User: The target is the ribosomal processing cysteine protease Prp from Bacillota: MTTIIIRKDHEGIYRGFYCMGHAGYAKKRLFGTEPDILCAAISVLVQSTIGSLSQLAGEELKLTQNEETGFIKCDFQDVLQDKSVFLMDSMVFSLQNLSRQYGEQYLQVKIEEV
The starting binder is a nanobody: QVQLQESGGGLVQPGGSLRLSCAASGFTFELKGMSWVRQAPGEGREWVSSISGRDSRTYYADSVKGRFTIARDNVKNTLYLLMDSLKSDDTAVYYCAKIQIWLEDGPQYSYWGQGTQVTVSS

A model of the two together, with the target as the first chain:
Amino acid sequence: MTTIIIRKDHEGIYRGFYCMGHAGYAKKRLFGTEPDILCAAISVLVQSTIGSLSQLAGEELKLTQNEETGFIKCDFQDVLQDKSVFLMDSMVFSLQNLSRQYGEQYLQVKIEEV
Amino acid sequence: QVQLQESGGGLVQPGGSLRLSCAASGFTFELKGMSWVRQAPGEGREWVSSISGRDSRTYYADSVKGRFTIARDNVKNTLYLLMDSLKSDDTAVYYCAKIQIWLEDGPQYSYWGQGTQVTVSS
Repeated sequence: MTTIIIRKDHEGIYRGFYCMGHAGYAKKRLFGTEPDILCAAISVLVQSTIGSLSQLAGEELKLTQNEETGFIKCDFQDVLQDKSVFLMDSMVFSLQNLSRQYGEQYLQVKIEEV
Repeated sequence: QVQLQESGGGLVQPGGSLRLSCAASGFTFELKGMSWVRQAPGEGREWVSSISGRDSRTYYADSVKGRFTIARDNVKNTLYLLMDSLKSDDTAVYYCAKIQIWLEDGPQYSYWGQGTQVTVSS
């Protein structure tokens, strides 16, 4: 199971997010070894958003990663610009759609107030 | 546009002191993390010190701890490096850099200054 935690303050301002665990979707297939398609989709959405925030929008980020556990944490060092809020909204929207499509036992998107 | 201009370098004897300055413009200086990075002749760039934006937390390489002090003046939009007890090993071009991403292995930078030469020789 992958859990995405979206960190917002009292005013609903994005402060960061982090990702934990592995989707494990491919493990339910009985025929051969196949790539975990859900894990790949989550990774592309998260990594693409981080790249866009940093390189296209110019946001100052703090990244913490552990490849062995699949952990990634992204902390925003300041209030996001409007274009960066849109990028975050797009990522959250897409992740919530994936969660509905594949089921909450594989992907959960949660909001944490900070 | 972002501009970073270092100054204050020069020739100094071992044990001496210098203060480097970096004048910053084109961004909200007080909100952004900044670093000093140095490059000795024929070598790669070496991280020296960083200071965060909001809470002005300071970080130092082991090689300069206790001798160098990073500081910022958010009114003048100026970054400083106070260097004491200088050694010949400190001879390098010193760059001011604007942090884009904080990584566990060190920051990545979006903009660099032109550099200022520090030479420590007897």
Where do they meet?

Expert: The site centres on the target's Leu61–Leu63 strand, the Gly58–Glu60 loop before it, Ser54 and Gln55 on a helix, and the nearby stretch from Phe76 to Asp78. Numbering is sequential along each chain, with no antibody scheme.

The binder's CDR3 loop pairs with that strand through backbone hydrogen bonds from Gln100 and Trp102, while Ile101 and Leu103 add packing. In CDR1, Leu31 rests against target Asp78 and the Gly33 backbone hydrogen-bonds to target Glu60. In CDR2, Arg54 forms a salt bridge with Asp78. All structures and outcomes here are model predictions, untested by experiment.

User: What does Gln100→His do in the binder's CDR3?

Expert: It ranks far worse than the start, which remains the current lead. Glutamine hydrogen-bonds to the backbone of target Glu59, while its own backbone pairs with target Leu61. With histidine, the model cannot place the binder reliably. A rigid ring may be unable to reproduce the geometry of the flexible amide.

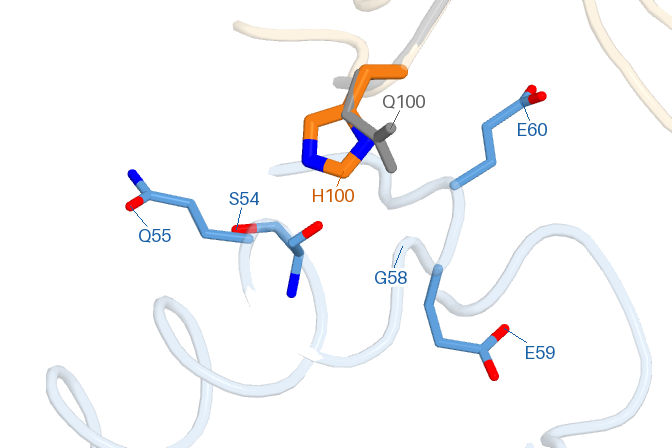
Gln100→His, laid onto the earlier pose, is shown near target Ser54, Gln55 and Gly58–Glu60, with the old side chain gray, the new one orange and target residues blue. In every panel, a dashed line is a polar contact in that particular model; some don't hold up in repeat predictions, and the text doesn't count them.

User: And Ile99→Val, one position earlier?

Expert: Predicted affinity rises, and this variant becomes the current lead. Both side chains only graze target Glu60, so the contacts do not explain the gain. Valine keeps the branched, hydrophobic character with one carbon fewer.

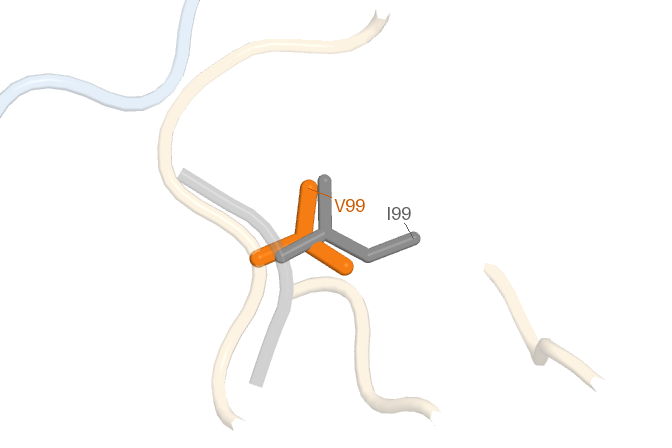
Ile99→Val is shown with no target residue close enough to draw.

User: What about Lys98→Ala, at the base of CDR3?

Expert: Computed binding goes down sharply, so Lys98 stays. The lysine has no consistent contact with the target, yet cutting it back to a methyl group leaves no dependable binding arrangement. It may support the loop's shape or supply useful positive charge near an acidic site.

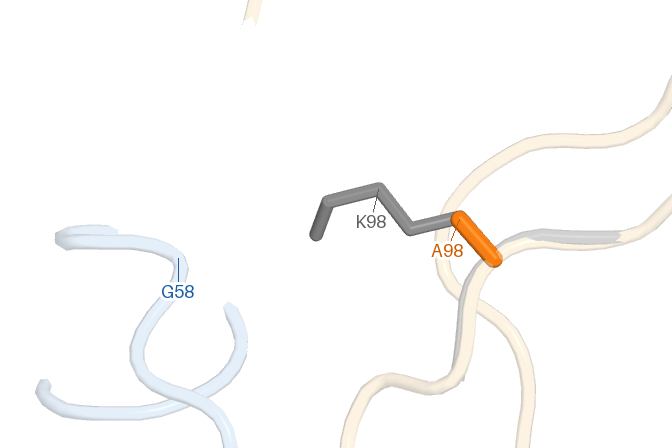
Lys98→Ala is laid onto the earlier pose beside target Gly58.

User: How does Gln100→Arg fare?

Expert: By the model, it is far less likely to bind, and the mutation is dropped. In the current lead, Gln100 lies against target Ser54 and hydrogen-bonds to the backbones of Ser54 and Glu59, besides pairing with Leu61. Arginine yields no trustworthy complex. Although it can donate hydrogen bonds, it is probably too long to make these ones.

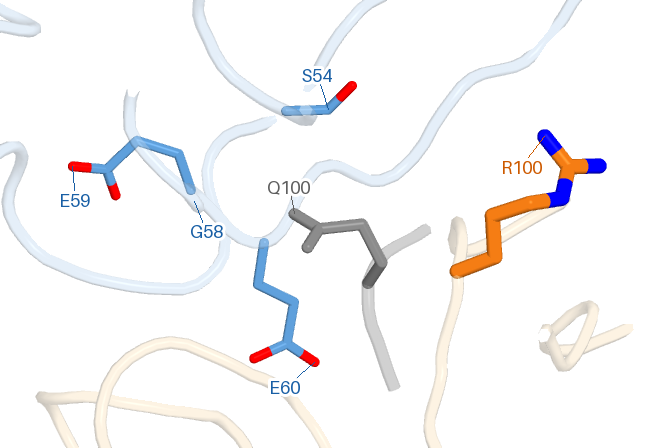
Gln100→Arg appears with target Ser54, Gly58, Glu59 and Glu60.

User: What happens with Ile101→Leu, next along CDR3?

Expert: Predicted affinity falls steeply, so isoleucine is kept. Ile101 nestles against target Ser54 and Leu63, whereas the leucine variant has no clear docking position. The two residues are isomers, which suggests that shape matters here: isoleucine branches right beside the backbone, and leucine one carbon farther out.

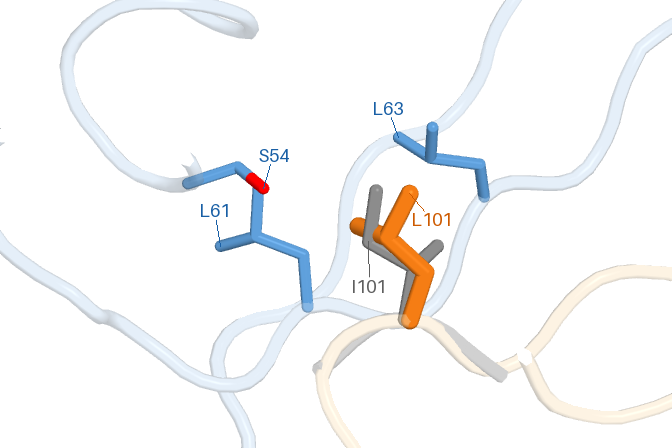
Ile101→Leu is drawn with target Ser54, Leu61 and Leu63.

User: Over in CDR1, what does Gly33→Met do?

Expert: It ranks far worse, and the current lead stands. The glycine backbone hydrogen-bonds to target Glu60, but with methionine the binder's placement becomes uncertain. Having no side chain probably lets glycine sit close to the carboxylate, where methionine would crowd either the target or the binder's own loops.

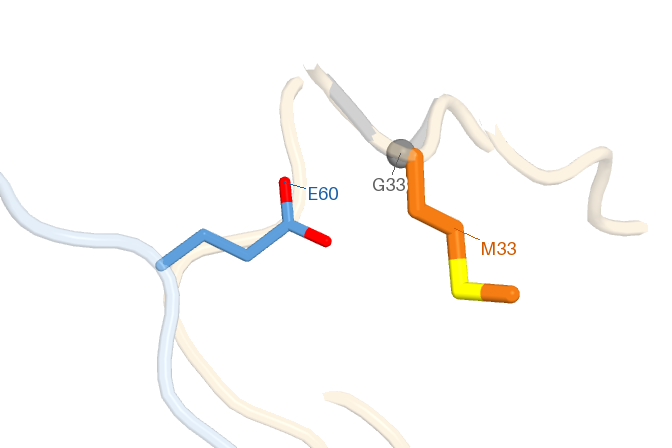
Gly33→Met is laid onto the earlier pose next to target Glu60.

User: And Leu31→Arg, in the same loop?

Expert: Computed binding goes up, so Arg31 joins Val99 in the current lead. Just before this step, Leu31 only brushes target Glu60 and Asp78. Arginine lies against Asp78 and forms a salt bridge with it. A long, positive side chain plausibly suits this acidic patch better than a hydrocarbon one.

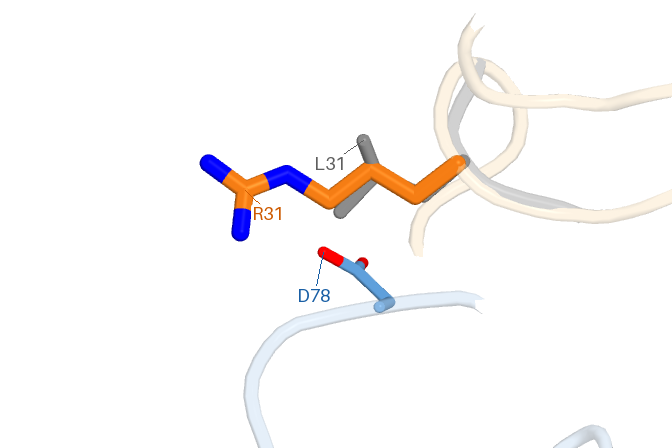
Leu31→Arg is shown beside target Asp78.

User: What if Val99→Ile now restores the starting residue there?

Expert: The ranking is about the same, and Val99 stays. Either residue again makes only glancing contact with target Glu60. Valine's earlier advantage does not show up alongside Arg31, so the preference may be weak or depend on the surrounding sequence.

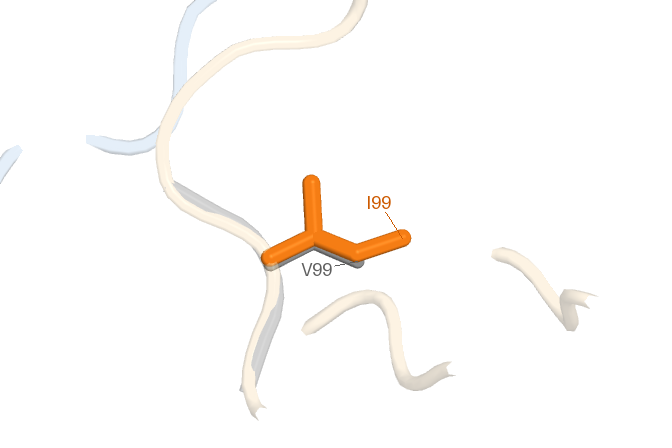
Val99→Ile is shown without target residues, as none is near enough.

User: How does Ile101→Phe compare with the current lead?

Expert: It is much less likely to bind, by the model, and is set aside. Isoleucine's fit against target Ser54 and Leu63 gives way to a complex the model cannot settle. The aromatic ring may be too bulky. Together with the leucine result, this suggests that hydrophobicity alone is not enough at this position.

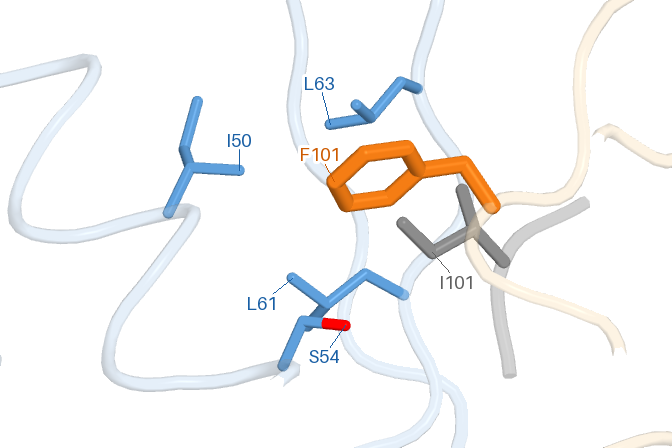
Ile101→Phe appears among target Ile50, Ser54, Leu61 and Leu63.

User: What comes of Val99→Arg?

Expert: Predicted affinity falls a long way, so valine remains. It hardly touches target Glu60, and although arginine could in principle pair with that acid, no reliable complex emerges. Since valine and isoleucine are both tolerated, the position probably needs a compact hydrophobic residue to support CDR3.

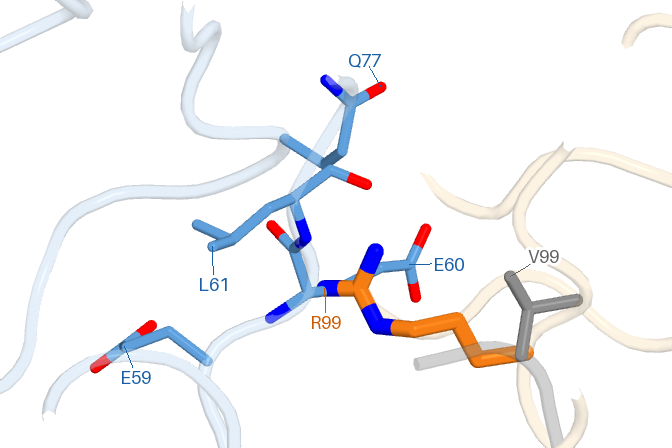
Val99→Arg is laid onto the earlier pose near target Glu59, Glu60, Leu61 and Gln77.

User: What about Arg57→Thr, in CDR2?

Expert: This step ranks better, and the current lead now carries Thr57 with Arg31 and Val99. Neither arginine nor threonine keeps up any contact with the target, so the contacts offer no explanation. An indirect effect on CDR2 is possible.

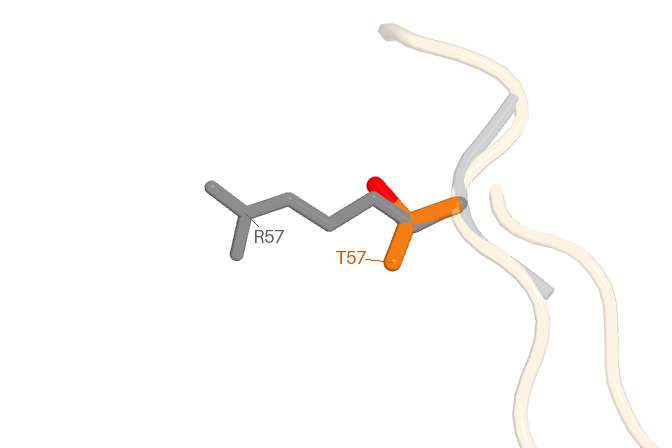
Arg57→Thr is shown with no target residue within drawing range.

User: Back in CDR3, what does Trp102→Tyr do?

Expert: Computed binding goes far down, and tryptophan is retained. Trp102 hydrogen-bonds to target Glu60, lies against Glu60, Lys62 and Gln77, and pairs its backbone with Leu61 and Leu63. The tyrosine variant cannot be positioned with confidence. Its smaller ring and differently placed donor probably cannot match the indole's combination of broad packing and hydrogen bonding.

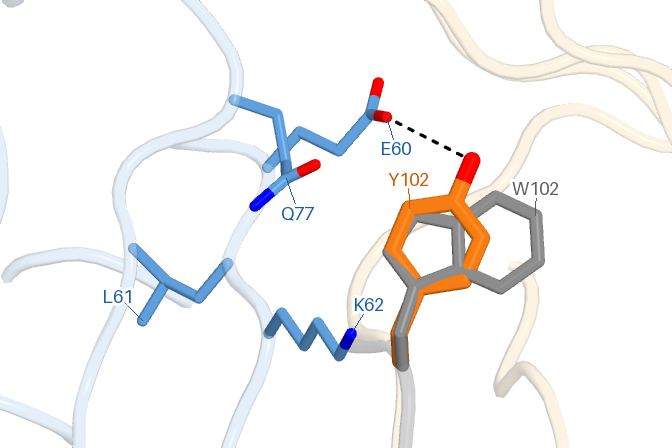
Trp102→Tyr is drawn with target Glu60, Leu61, Lys62 and Gln77.

User: And Gln100→Tyr?

Expert: It ranks far below the current lead and is not kept. Tyrosine preserves the backbone pairing with target Leu61 and rests against Ser54 and Gln55, but glutamine's hydrogen bonds to the Ser54 and Glu59 backbones disappear. Binder Trp102 also loses its contact with target Gln77. Ring packing seems a poor substitute for those polar bonds.

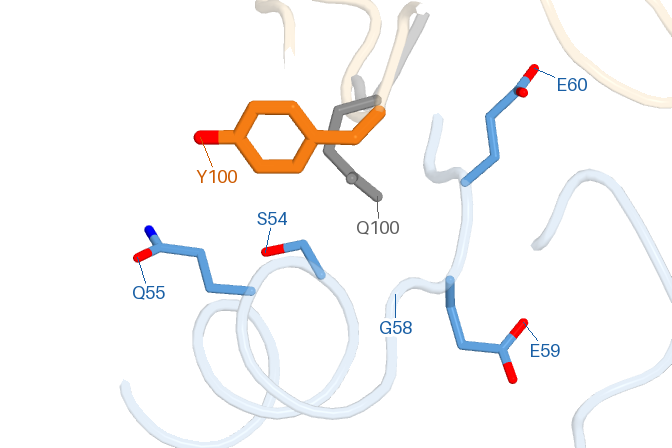
Gln100→Tyr appears with target Ser54, Gln55, Gly58, Glu59 and Glu60.

User: How does the CDR1 mutation Lys32→Tyr turn out?

Expert: Predicted affinity falls, so Lys32 stays. Lysine only skims target Glu60, whereas tyrosine presses against it and hydrogen-bonds to the backbone of target Gly58. Binder Arg31 gains a salt bridge with target Glu59 and a hydrogen bond to the backbone of target Val79, and binder Arg54 gains packing against target Asp78. These added contacts do not explain the decline. Losing a positive charge near so many acids may outweigh them.

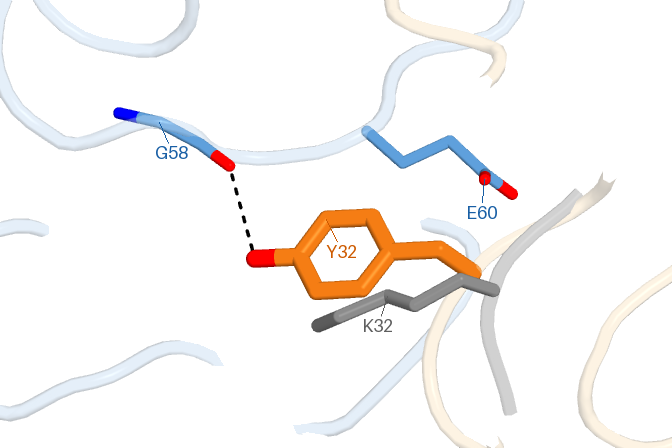
Lys32→Tyr is shown beside target Gly58 and Glu60.

User: What does Leu103→Met change in CDR3?

Expert: Computed binding is essentially level, and the current lead keeps leucine. Leu103 sits against target Leu63, which methionine touches only lightly. That loosening has no clear cost, suggesting that the contact is a secondary one.

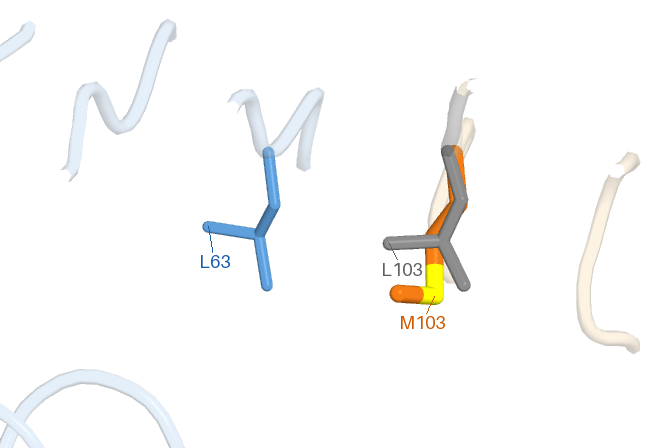
Leu103→Met is drawn next to target Leu63.

User: And Gln100→Gly?

Expert: The model finds it less likely to bind, so glutamine stays. Backbone pairing with target Leu61 survives, but the side chain's contacts with Ser54 and Glu59 vanish, and binder Trp102 no longer rests on target Gln77. Elsewhere, binder Lys98 gains a hydrogen bond to the backbone of target Gly58, Ile101 gains packing against target Leu61, and the backbone of binder Tyr109 bonds to target Gln55. The penalty is smaller than with histidine, arginine or tyrosine, perhaps because an empty space is easier to accommodate than an ill-fitting side chain.

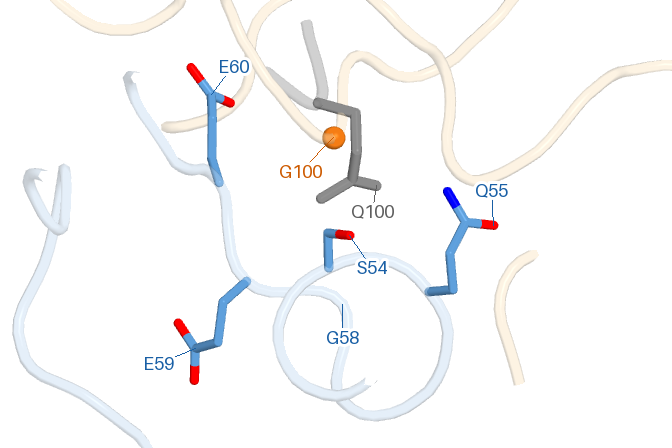
Gln100→Gly is shown with target Ser54, Gln55, Gly58, Glu59 and Glu60.

User: Which design ranks best overall?

Expert: The one combining Leu31→Arg, Arg57→Thr and Ile99→Val: QVQLQESGGGLVQPGGSLRLSCAASGFTFERKGMSWVRQAPGEGREWVSSISGRDSTTYYADSVKGRFTIARDNVKNTLYLLMDSLKSDDTAVYYCAKVQIWLEDGPQYSYWGQGTQVTVSS

It ranks far better than the start, and its interface is predicted with moderate confidence. CDR3 still pairs with the target strand. Binder Arg31 now makes the salt bridge to target Asp78, while binder Arg54 lies against target Gln77.

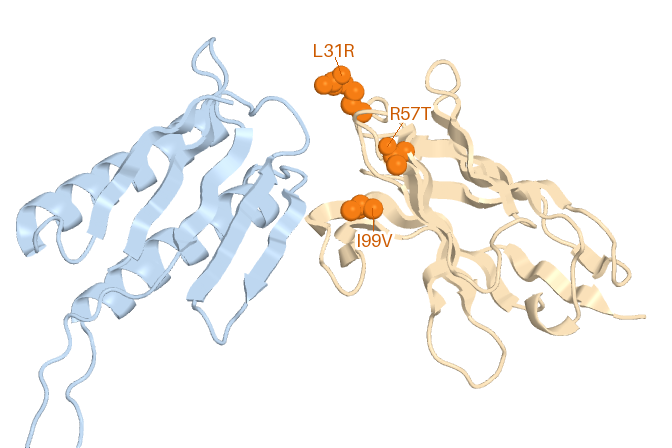
The whole final complex is shown with the target pale blue, the binder pale orange and the side chains that differ from the start as orange spheres.

User: So what does this target want from a binder?

Expert: The predictions favor a CDR3 that pairs backbone to backbone with target Leu61 and Leu63 and carries closely fitted side chains. Gln100 supplies an amide for the backbones of target Ser54 and Glu59, Ile101 a branched hydrophobic shape against Ser54 and Leu63, and Trp102 a broad ring that also hydrogen-bonds to Glu60. Binder position 103 accepts leucine or methionine.

Around that core, they favor Arg31 facing target Asp78, glycine at 33, valine or isoleucine at 99, and lysine retained at 32 and 98. Threonine is preferred to arginine at 57, for reasons the contacts leave open.

The changes to avoid, by the model, are a bulky residue at 33, a long charged one at 99, and replacements at 100 to 102, where even similar residues fare badly. Extra contacts do not guarantee higher predicted affinity, and a residue with little or no target contact can still matter.